A phenylalanine juts from the last helix of a bacterial BrnT family toxin, offering a binder a broad hydrophobic surface. Nearby lie a tyrosine, the end of the chain, and a polar turn between two strands.

The target sequence is: MYNKLRIVFDPEKDKQNQIKHQGVSLIEAVDFDWCEAVYIKDKRRDYGEHRVIAFGILNNRLFVVVFVDRENERRVISLRKANFREVKRYAQT

The starting design, a helical minibinder of 93 residues, is: DKHLERMLKKIEEFLKANPELAAKMSERAIEYVKNYVEYALLAAKAGGEEGEKYKKIAKEYFQLAMNSSKAARRFTLAMQVLLEKEIKELKAQ

This is the structural model for those sequences.
Amino acid sequence: MYNKLRIVFDPEKDKQNQIKHQGVSLIEAVDFDWCEAVYIKDKRRDYGEHRVIAFGILNNRLFVVVFVDRENERRVISLRKANFREVKRYAQT
Amino acid sequence: DKHLERMLKKIEEFLKANPELAAKMSERAIEYVKNYVEYALLAAKAGGEEGEKYKKIAKEYFQLAMNSSKAARRFTLAMQVLLEKEIKELKAQ
């Protein structure tokens, strides 16, 4: 059940996310629609961990979340509004 | 109005470029998105109390479109991004 998923994040990553993404805080991932999101594996070269990219609705907009799951925790690394290319691709899925 | 004409053309072009999505969309859902776009542009132009009235109407059409089908939701989110860009251009002049 998604309502039992513990969202966690590094406070320094949260500060960076807010600066980089127009004040968007990683805590907002609690309200992200994880149930209906589209998930893809992050195959960029940020490995040593299994990063996943999610496209889903937050505050009536498409957002992009990068996260890593461990046991009973979901560690959110970044959270931002999707750009048009990403929304277009999302619409095609 | 040139902003509305531009957005209606973008709606038409997007549906033409995405025929599988278009085939899953009802005429009613497409009309909801067109009304959303129209009233959002009216809101941006009017401002003040009249602008808030139009904003309410636009929000109602947005929700009708978002709730019509999975395809309509995806289409609406794509048009939302294009519309926000159009509104920024409108306000910058």

All structures here are predicted, and every change in binding is calculated from them rather than measured.

Binder Phe14, Val81 and Leu82 gather around that phenylalanine, target Phe84. The binder's fifth helix spans the site, while its fourth meets target Asn60 in the turn. Below, mutated residues always belong to the binder, and the partners they touch to the target.

The first design is Arg74→Met + Gln80→Tyr + Val81→Tyr, all in helix 5. Arg74 hydrogen-bonds to target Thr93 and the Tyr90 backbone, Gln80 bonds to the Asn60 backbone, and Val81 rests against Phe84 and Val87. The calculation strongly disfavors it and yields no reliable complex. Methionine cannot replace arginine's hydrogen bonds, and two tyrosines may crowd the interface.

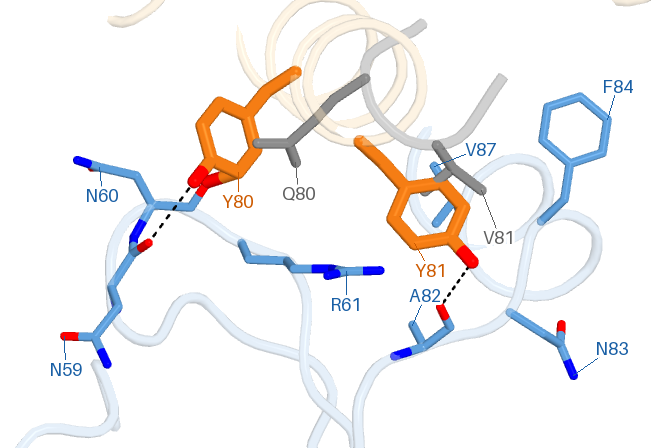
Val81→Tyr and Gln80→Tyr near target Asn60, Phe84 and Val87, with old side chains gray, new ones orange and target residues blue. Each close-up shows one of several predicted models, with close polar atoms joined by dashes; some don't hold up in repeat predictions, and the text doesn't count them.

Arg74→Trp + Gln80→Met + Glu84→Tyr changes the same two hydrogen-bonding residues, along with the glutamate that forms a salt bridge to target Arg61. This design is expected to be a much weaker binder. Its placement is uncertain, plausibly because polar anchors go from both ends of the helix's contact face.

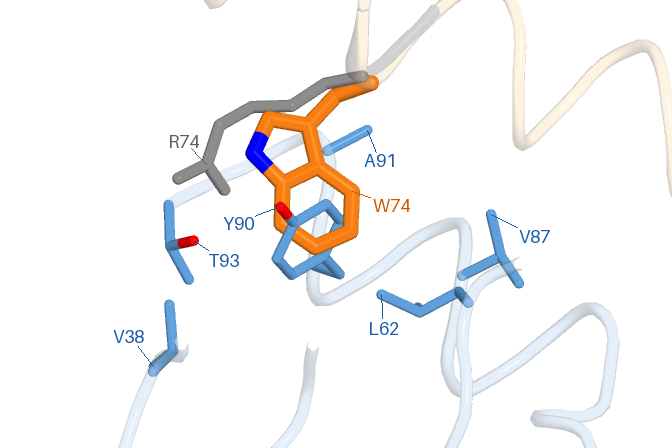
Arg74→Trp, overlaid on the earlier pose, near target Tyr90, Ala91 and Thr93.

In Leu21→Ile + Phe62→Met + Glu84→Met, the original residues respectively graze target Ala91, lie against Asn60 and pair with Arg61. The combination is heavily disfavored, with no dependable binding geometry. Losing the charge opposite Arg61 is one possible cause, although the other mutations may contribute.

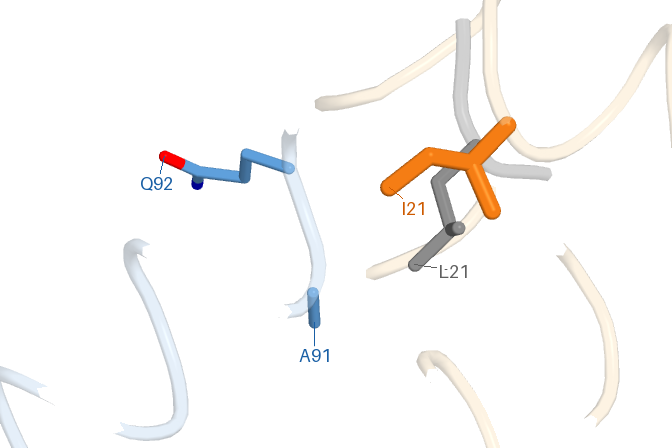
Leu21→Ile beside target Ala91 and Gln92.

Next comes Asn18→Lys + Phe62→Ser + Met66→Trp + Val81→Trp. Asn18, in a loop, hydrogen-bonds to target Gln92, Met66 brushes Ile57, and Phe62 and Val81 meet the turn and last helix respectively. Far weaker binding is expected, and the docking is unresolved. Serine probably leaves a gap, while tryptophan may overfill the space suited to valine.

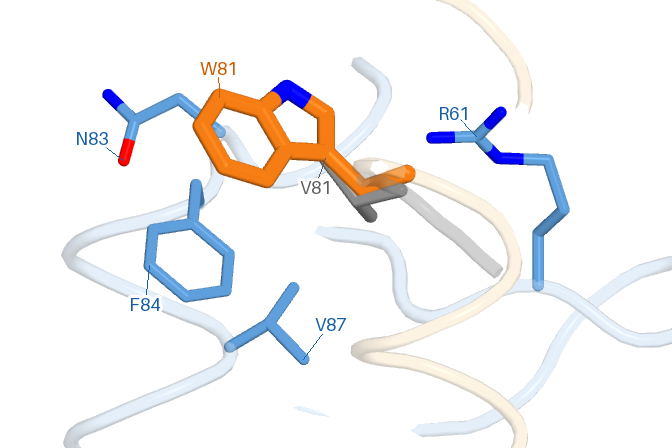
Val81→Trp, overlaid on the earlier pose, among target Arg61, Asn83, Phe84 and Val87.

Leu21→Trp + Arg74→Glu + Leu77→Lys + Leu82→Phe reaches the middle of the site, where Leu77 sits against target Ile57, Arg61 and Tyr90. Leu21 and Arg74 adjoin Ala91, and Leu82 touches Phe84. The calculation disfavors this design by a wide margin and cannot place it confidently. Lysine would bring positive charge near Arg61, and glutamate cannot donate hydrogen bonds as arginine does.

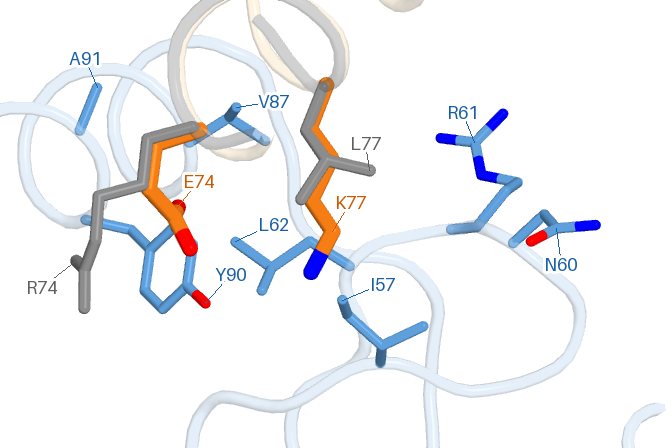
Leu77→Lys and Arg74→Glu, overlaid on the earlier pose, near target Ile57, Arg61 and Tyr90.

With Glu5→Lys + Asn18→His + Gln63→Glu + Leu77→Ile, side-chain sizes change little. Glu5 has no lasting target contact, Asn18 and Gln63 hydrogen-bond to Gln92 and Asn60, and Leu77 occupies the center. The design is expected to be a weaker binder. No trustworthy contacts show why, but isoleucine branches nearer the backbone than leucine and may fit differently.

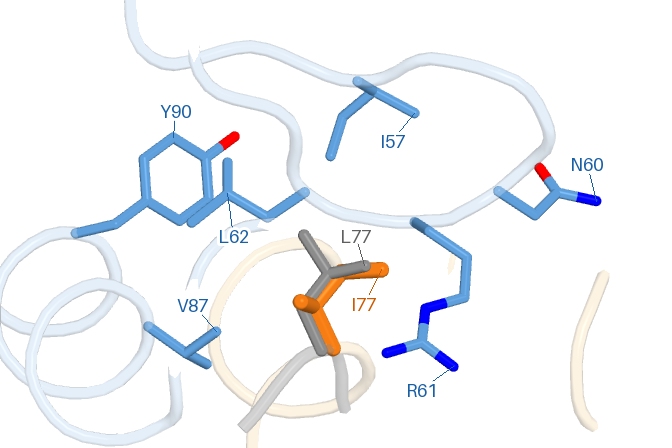
Leu77→Ile among target Ile57, Arg61 and Tyr90.

Asn18→Ser + Leu21→Asn + Phe62→Gln alters the residues facing target Gln92, Ala91 and Asn60. It is strongly disfavored, leaving the binding mode uncertain. Polar replacements for leucine and phenylalanine probably remove useful nonpolar surface from both flanks of the interface.

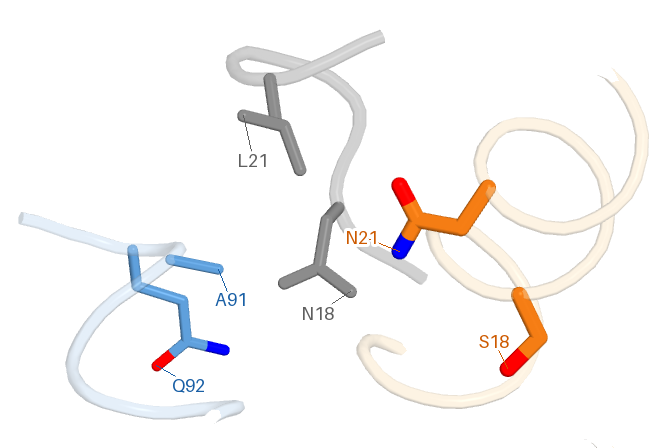
Leu21→Asn and Asn18→Ser, overlaid on the earlier pose, beside target Ala91 and Gln92.

Still working from the starting sequence, Asn18→Leu + Lys24→Arg + Met66→Phe changes the hydrogen-bond partner of target Gln92, a lysine without steady contact, and the methionine that skims Ile57. This design is expected to be a much stronger binder and becomes the current lead. Leu18 now lies against Gln92 and Phe66 against Asn60, while binder Gln63 loses its hydrogen bond to Asn60. Exposed hydrogen bonds compete with water, so added packing may be worth more here. No single mutation can take the credit, and all three are carried forward.

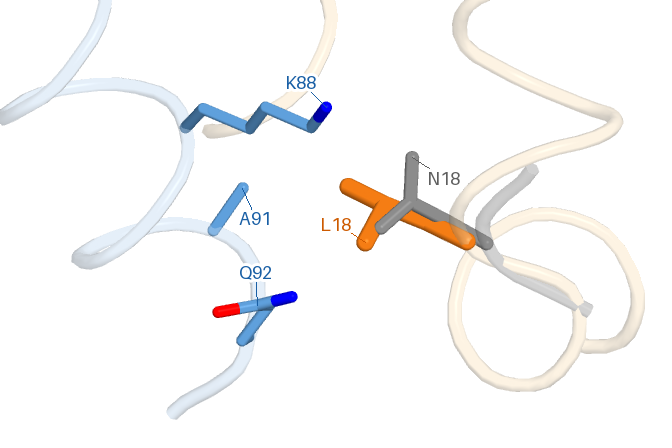
Asn18→Leu near target Lys88, Ala91 and Gln92.

Ala17→Trp + Gln63→His + Leu82→Tyr replaces residues that lightly touch target Lys88 and Asn60, plus the leucine against Phe84. Relative to the current lead, it is heavily disfavored. Trp17 reaches Lys88, Tyr82 stays on Phe84, and packing grows elsewhere, but neither His63 nor Phe66 holds Asn60. Bulk on one flank may loosen the other, though the contacts do not clearly explain so large a loss.

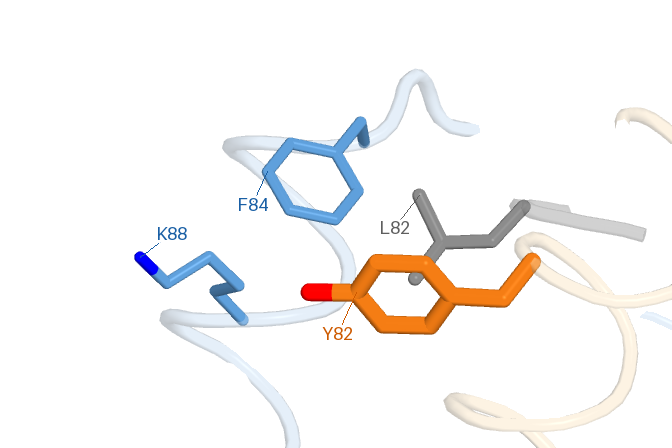
Leu82→Tyr beside target Phe84 and Lys88.

Phe62→Tyr + Arg74→Glu + Glu84→Pro acts on the contacts with target Asn60, the chain's end and Arg61. The expected result is a far weaker binder, for which no credible complex emerges. Proline forfeits the salt bridge and may distort helix 5, while Glu74 could be repelled by the target's terminal carboxylate.

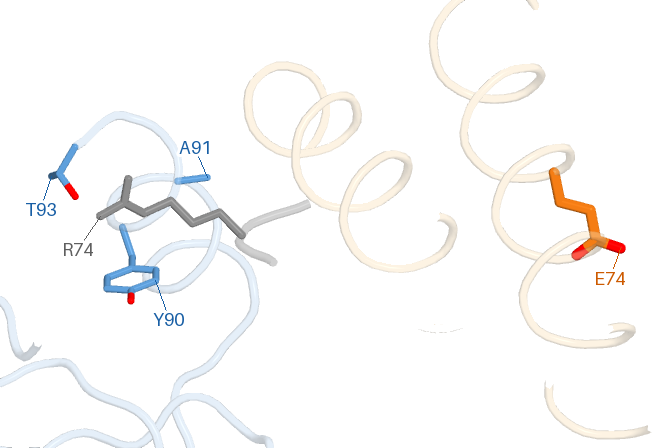
Arg74→Glu, overlaid on the earlier pose, near target Tyr90, Ala91 and Thr93.

The next design is Leu18→Asn + Leu77→Glu + Ala78→Trp + Gln80→Asp. Leu18 meets target Gln92, Leu77 covers Ile57 and Arg61, Ala78 grazes Phe84 and Val87, and Gln80 bonds to the Asn60 backbone. The calculation strongly disfavors it and finds no convincing arrangement. Burying a charge at 77 and forcing a large ring in at 78 are both plausible penalties.

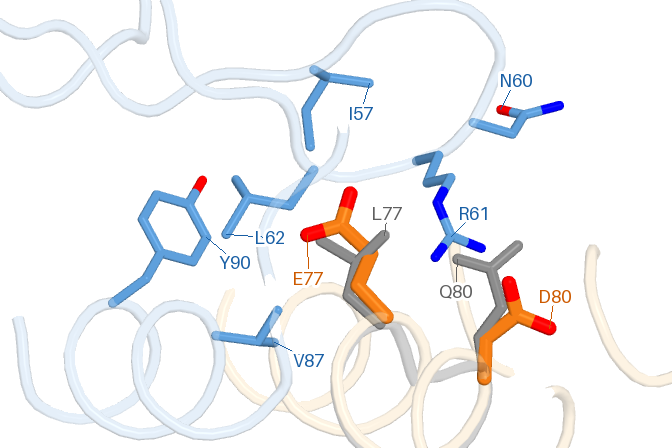
Leu77→Glu and Gln80→Asp, overlaid on the earlier pose, near target Ile57, Asn60 and Arg61.

In Phe14→Trp + Phe66→Tyr + Lys70→Arg + Leu77→Tyr, every side chain grows. Phe14 leans on target Phe84 and Lys88, Phe66 on Asn60, and Leu77 on Ile57 and Arg61, while Lys70 just reaches Glu36. Much weaker binding is expected. The pose is unreliable, but positions 14 and 77 may lack room for the new rings.

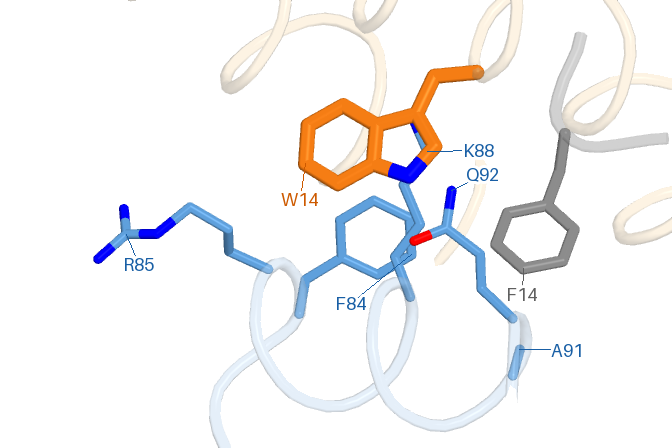
Phe14→Trp, overlaid on the earlier pose, near target Phe84, Lys88 and Ala91.

Phe62→Lys + Phe66→Glu + Leu82→Ala + Glu84→Met exchanges both rings beside target Asn60, along with partners of Phe84 and Arg61. It is sharply disfavored and has no well-defined docking. Charged side chains probably substitute poorly for the aromatic pair, and methionine cannot keep the salt bridge.

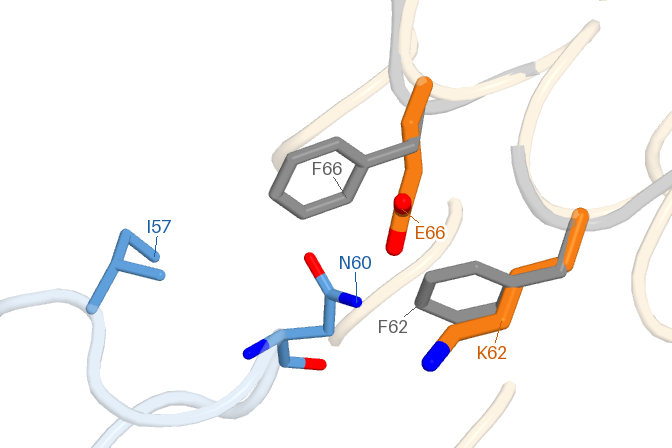
Phe66→Glu and Phe62→Lys, overlaid on the earlier pose, beside target Ile57 and Asn60.

Phe14→Tyr + Phe66→His + Arg74→Leu revisits the rings against target Phe84 and Asn60 and the arginine bonded to the Thr93 backbone. This design is expected to bind far more weakly, and its contacts remain uncertain. Leucine offers no side-chain hydrogen bonds, and the more polar rings may cost more to bury.

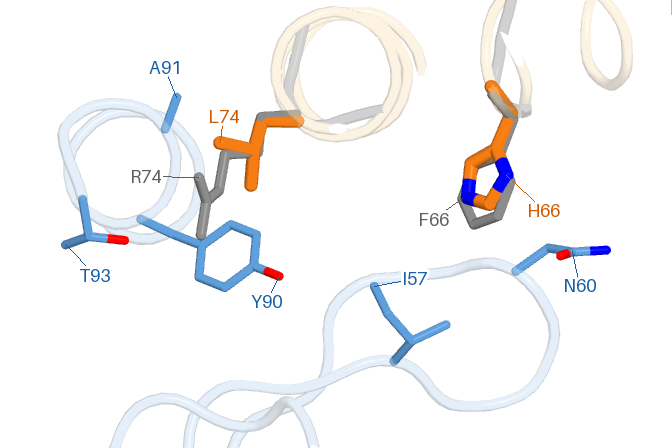
Arg74→Leu and Phe66→His, overlaid on the earlier pose, near target Asn60, Tyr90 and Thr93.

Lys59→Glu + Ala71→Ser + Leu82→Ala + Glu84→Asp combines two positions lacking steady target contact with the partners of Phe84 and Arg61. The calculation favors it, and it becomes the current lead with all four mutations. Ala82 still touches Phe84, and Asp84 keeps the salt bridge. Elsewhere, binder Leu21 settles against Ala91, and Arg74 gains packing and hydrogen bonding with Thr93. Shorter side chains may let the binder sit closer, although none is tested alone. Leu82→Ala also appears in an earlier, disfavored design, which shows why a group's outcome cannot be assigned to each member.

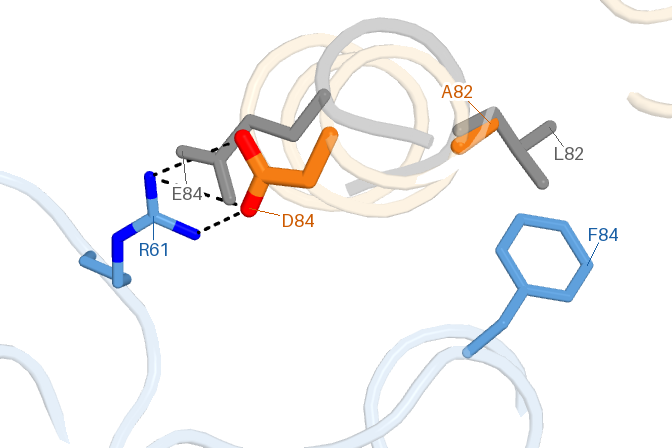
Leu82→Ala and Glu84→Asp with target Phe84 and Arg61.

Leu21→Val + Phe62→Leu + Arg74→Leu + Leu77→Glu changes the contacts with target Ala91 and Asn60, the hydrogen bonds to Thr93, and the packing against Ile57 and Arg61. It is expected to be a much weaker binder than the current lead. No secure pose results, perhaps because a polar anchor turns hydrophobic while a hydrophobic one gains a charge.

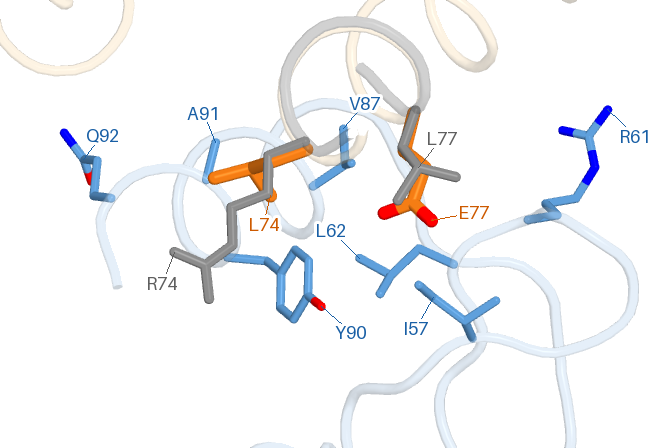
Arg74→Leu and Leu77→Glu, overlaid on the earlier pose, near target Ile57, Arg61 and Tyr90.

In Leu21→Lys + Leu42→Lys + Leu77→Ile + Gln80→Glu, Leu21 starts against target Ala91, Leu42 has no steady target contact, and Leu77 and Gln80 together cover Ile57, Asn60 and Arg61. The design is strongly disfavored, and its complex is poorly determined. Glutamate lacks glutamine's hydrogen-bond donor, and the lysines may disturb packing at the interface or within the binder.

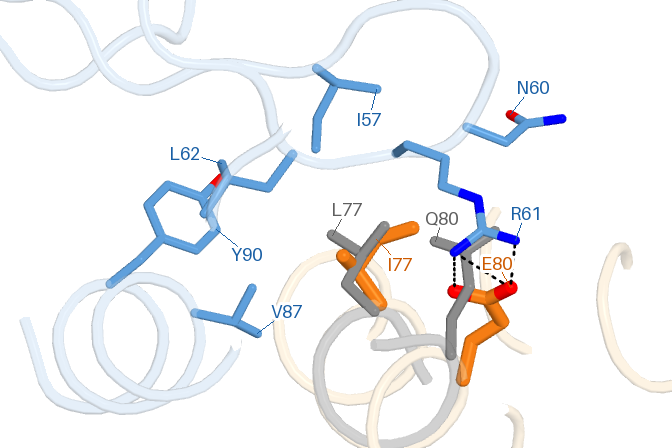
Leu77→Ile and Gln80→Glu near target Ile57, Asn60 and Arg61.

The best design overall carries Asn18→Leu + Lys24→Arg + Lys59→Glu + Met66→Phe + Ala71→Ser + Leu82→Ala + Glu84→Asp. Its interface is confidently predicted, and it is expected to be a much stronger binder than the starting design.

Its sequence is: DKHLERMLKKIEEFLKALPELAARMSERAIEYVKNYVEYALLAAKAGGEEGEKYKKIAEEYFQLAFNSSKSARRFTLAMQVALDKEIKELKAQ

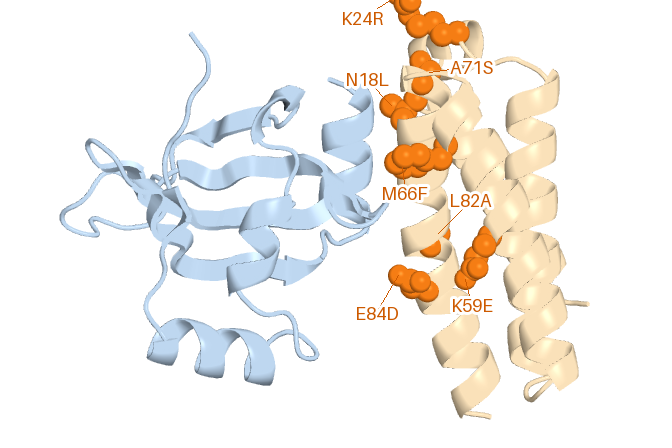
The final complex, with the target pale blue, the binder pale orange and side chains that differ from the start as orange spheres.

Against this target, the predictions favor a compact hydrophobic center on binder helix 5: Leu77 against target Ile57 and Arg61, and Ala78, Val81 and Ala82 over Phe84 and Val87. Polar anchors surround it, with binder Arg74 bonding to Thr93, Gln80 to the Asn60 backbone, and an acidic residue at 84 pairing with Arg61. On the flanks they favor nonpolar side chains, with binder Phe14, Leu18 and Leu21 along the target's last helix, Phe62 on Asn60, and Phe66, in the final model, on Ile57.

Because the mutations come in groups, preferences at single positions remain inferences. The predictions consistently disfavor designs that put charge at binder position 77, place large rings at 77, 78, 81 or 82, replace Phe62, Arg74 or Gln80, or give up the acid facing target Arg61.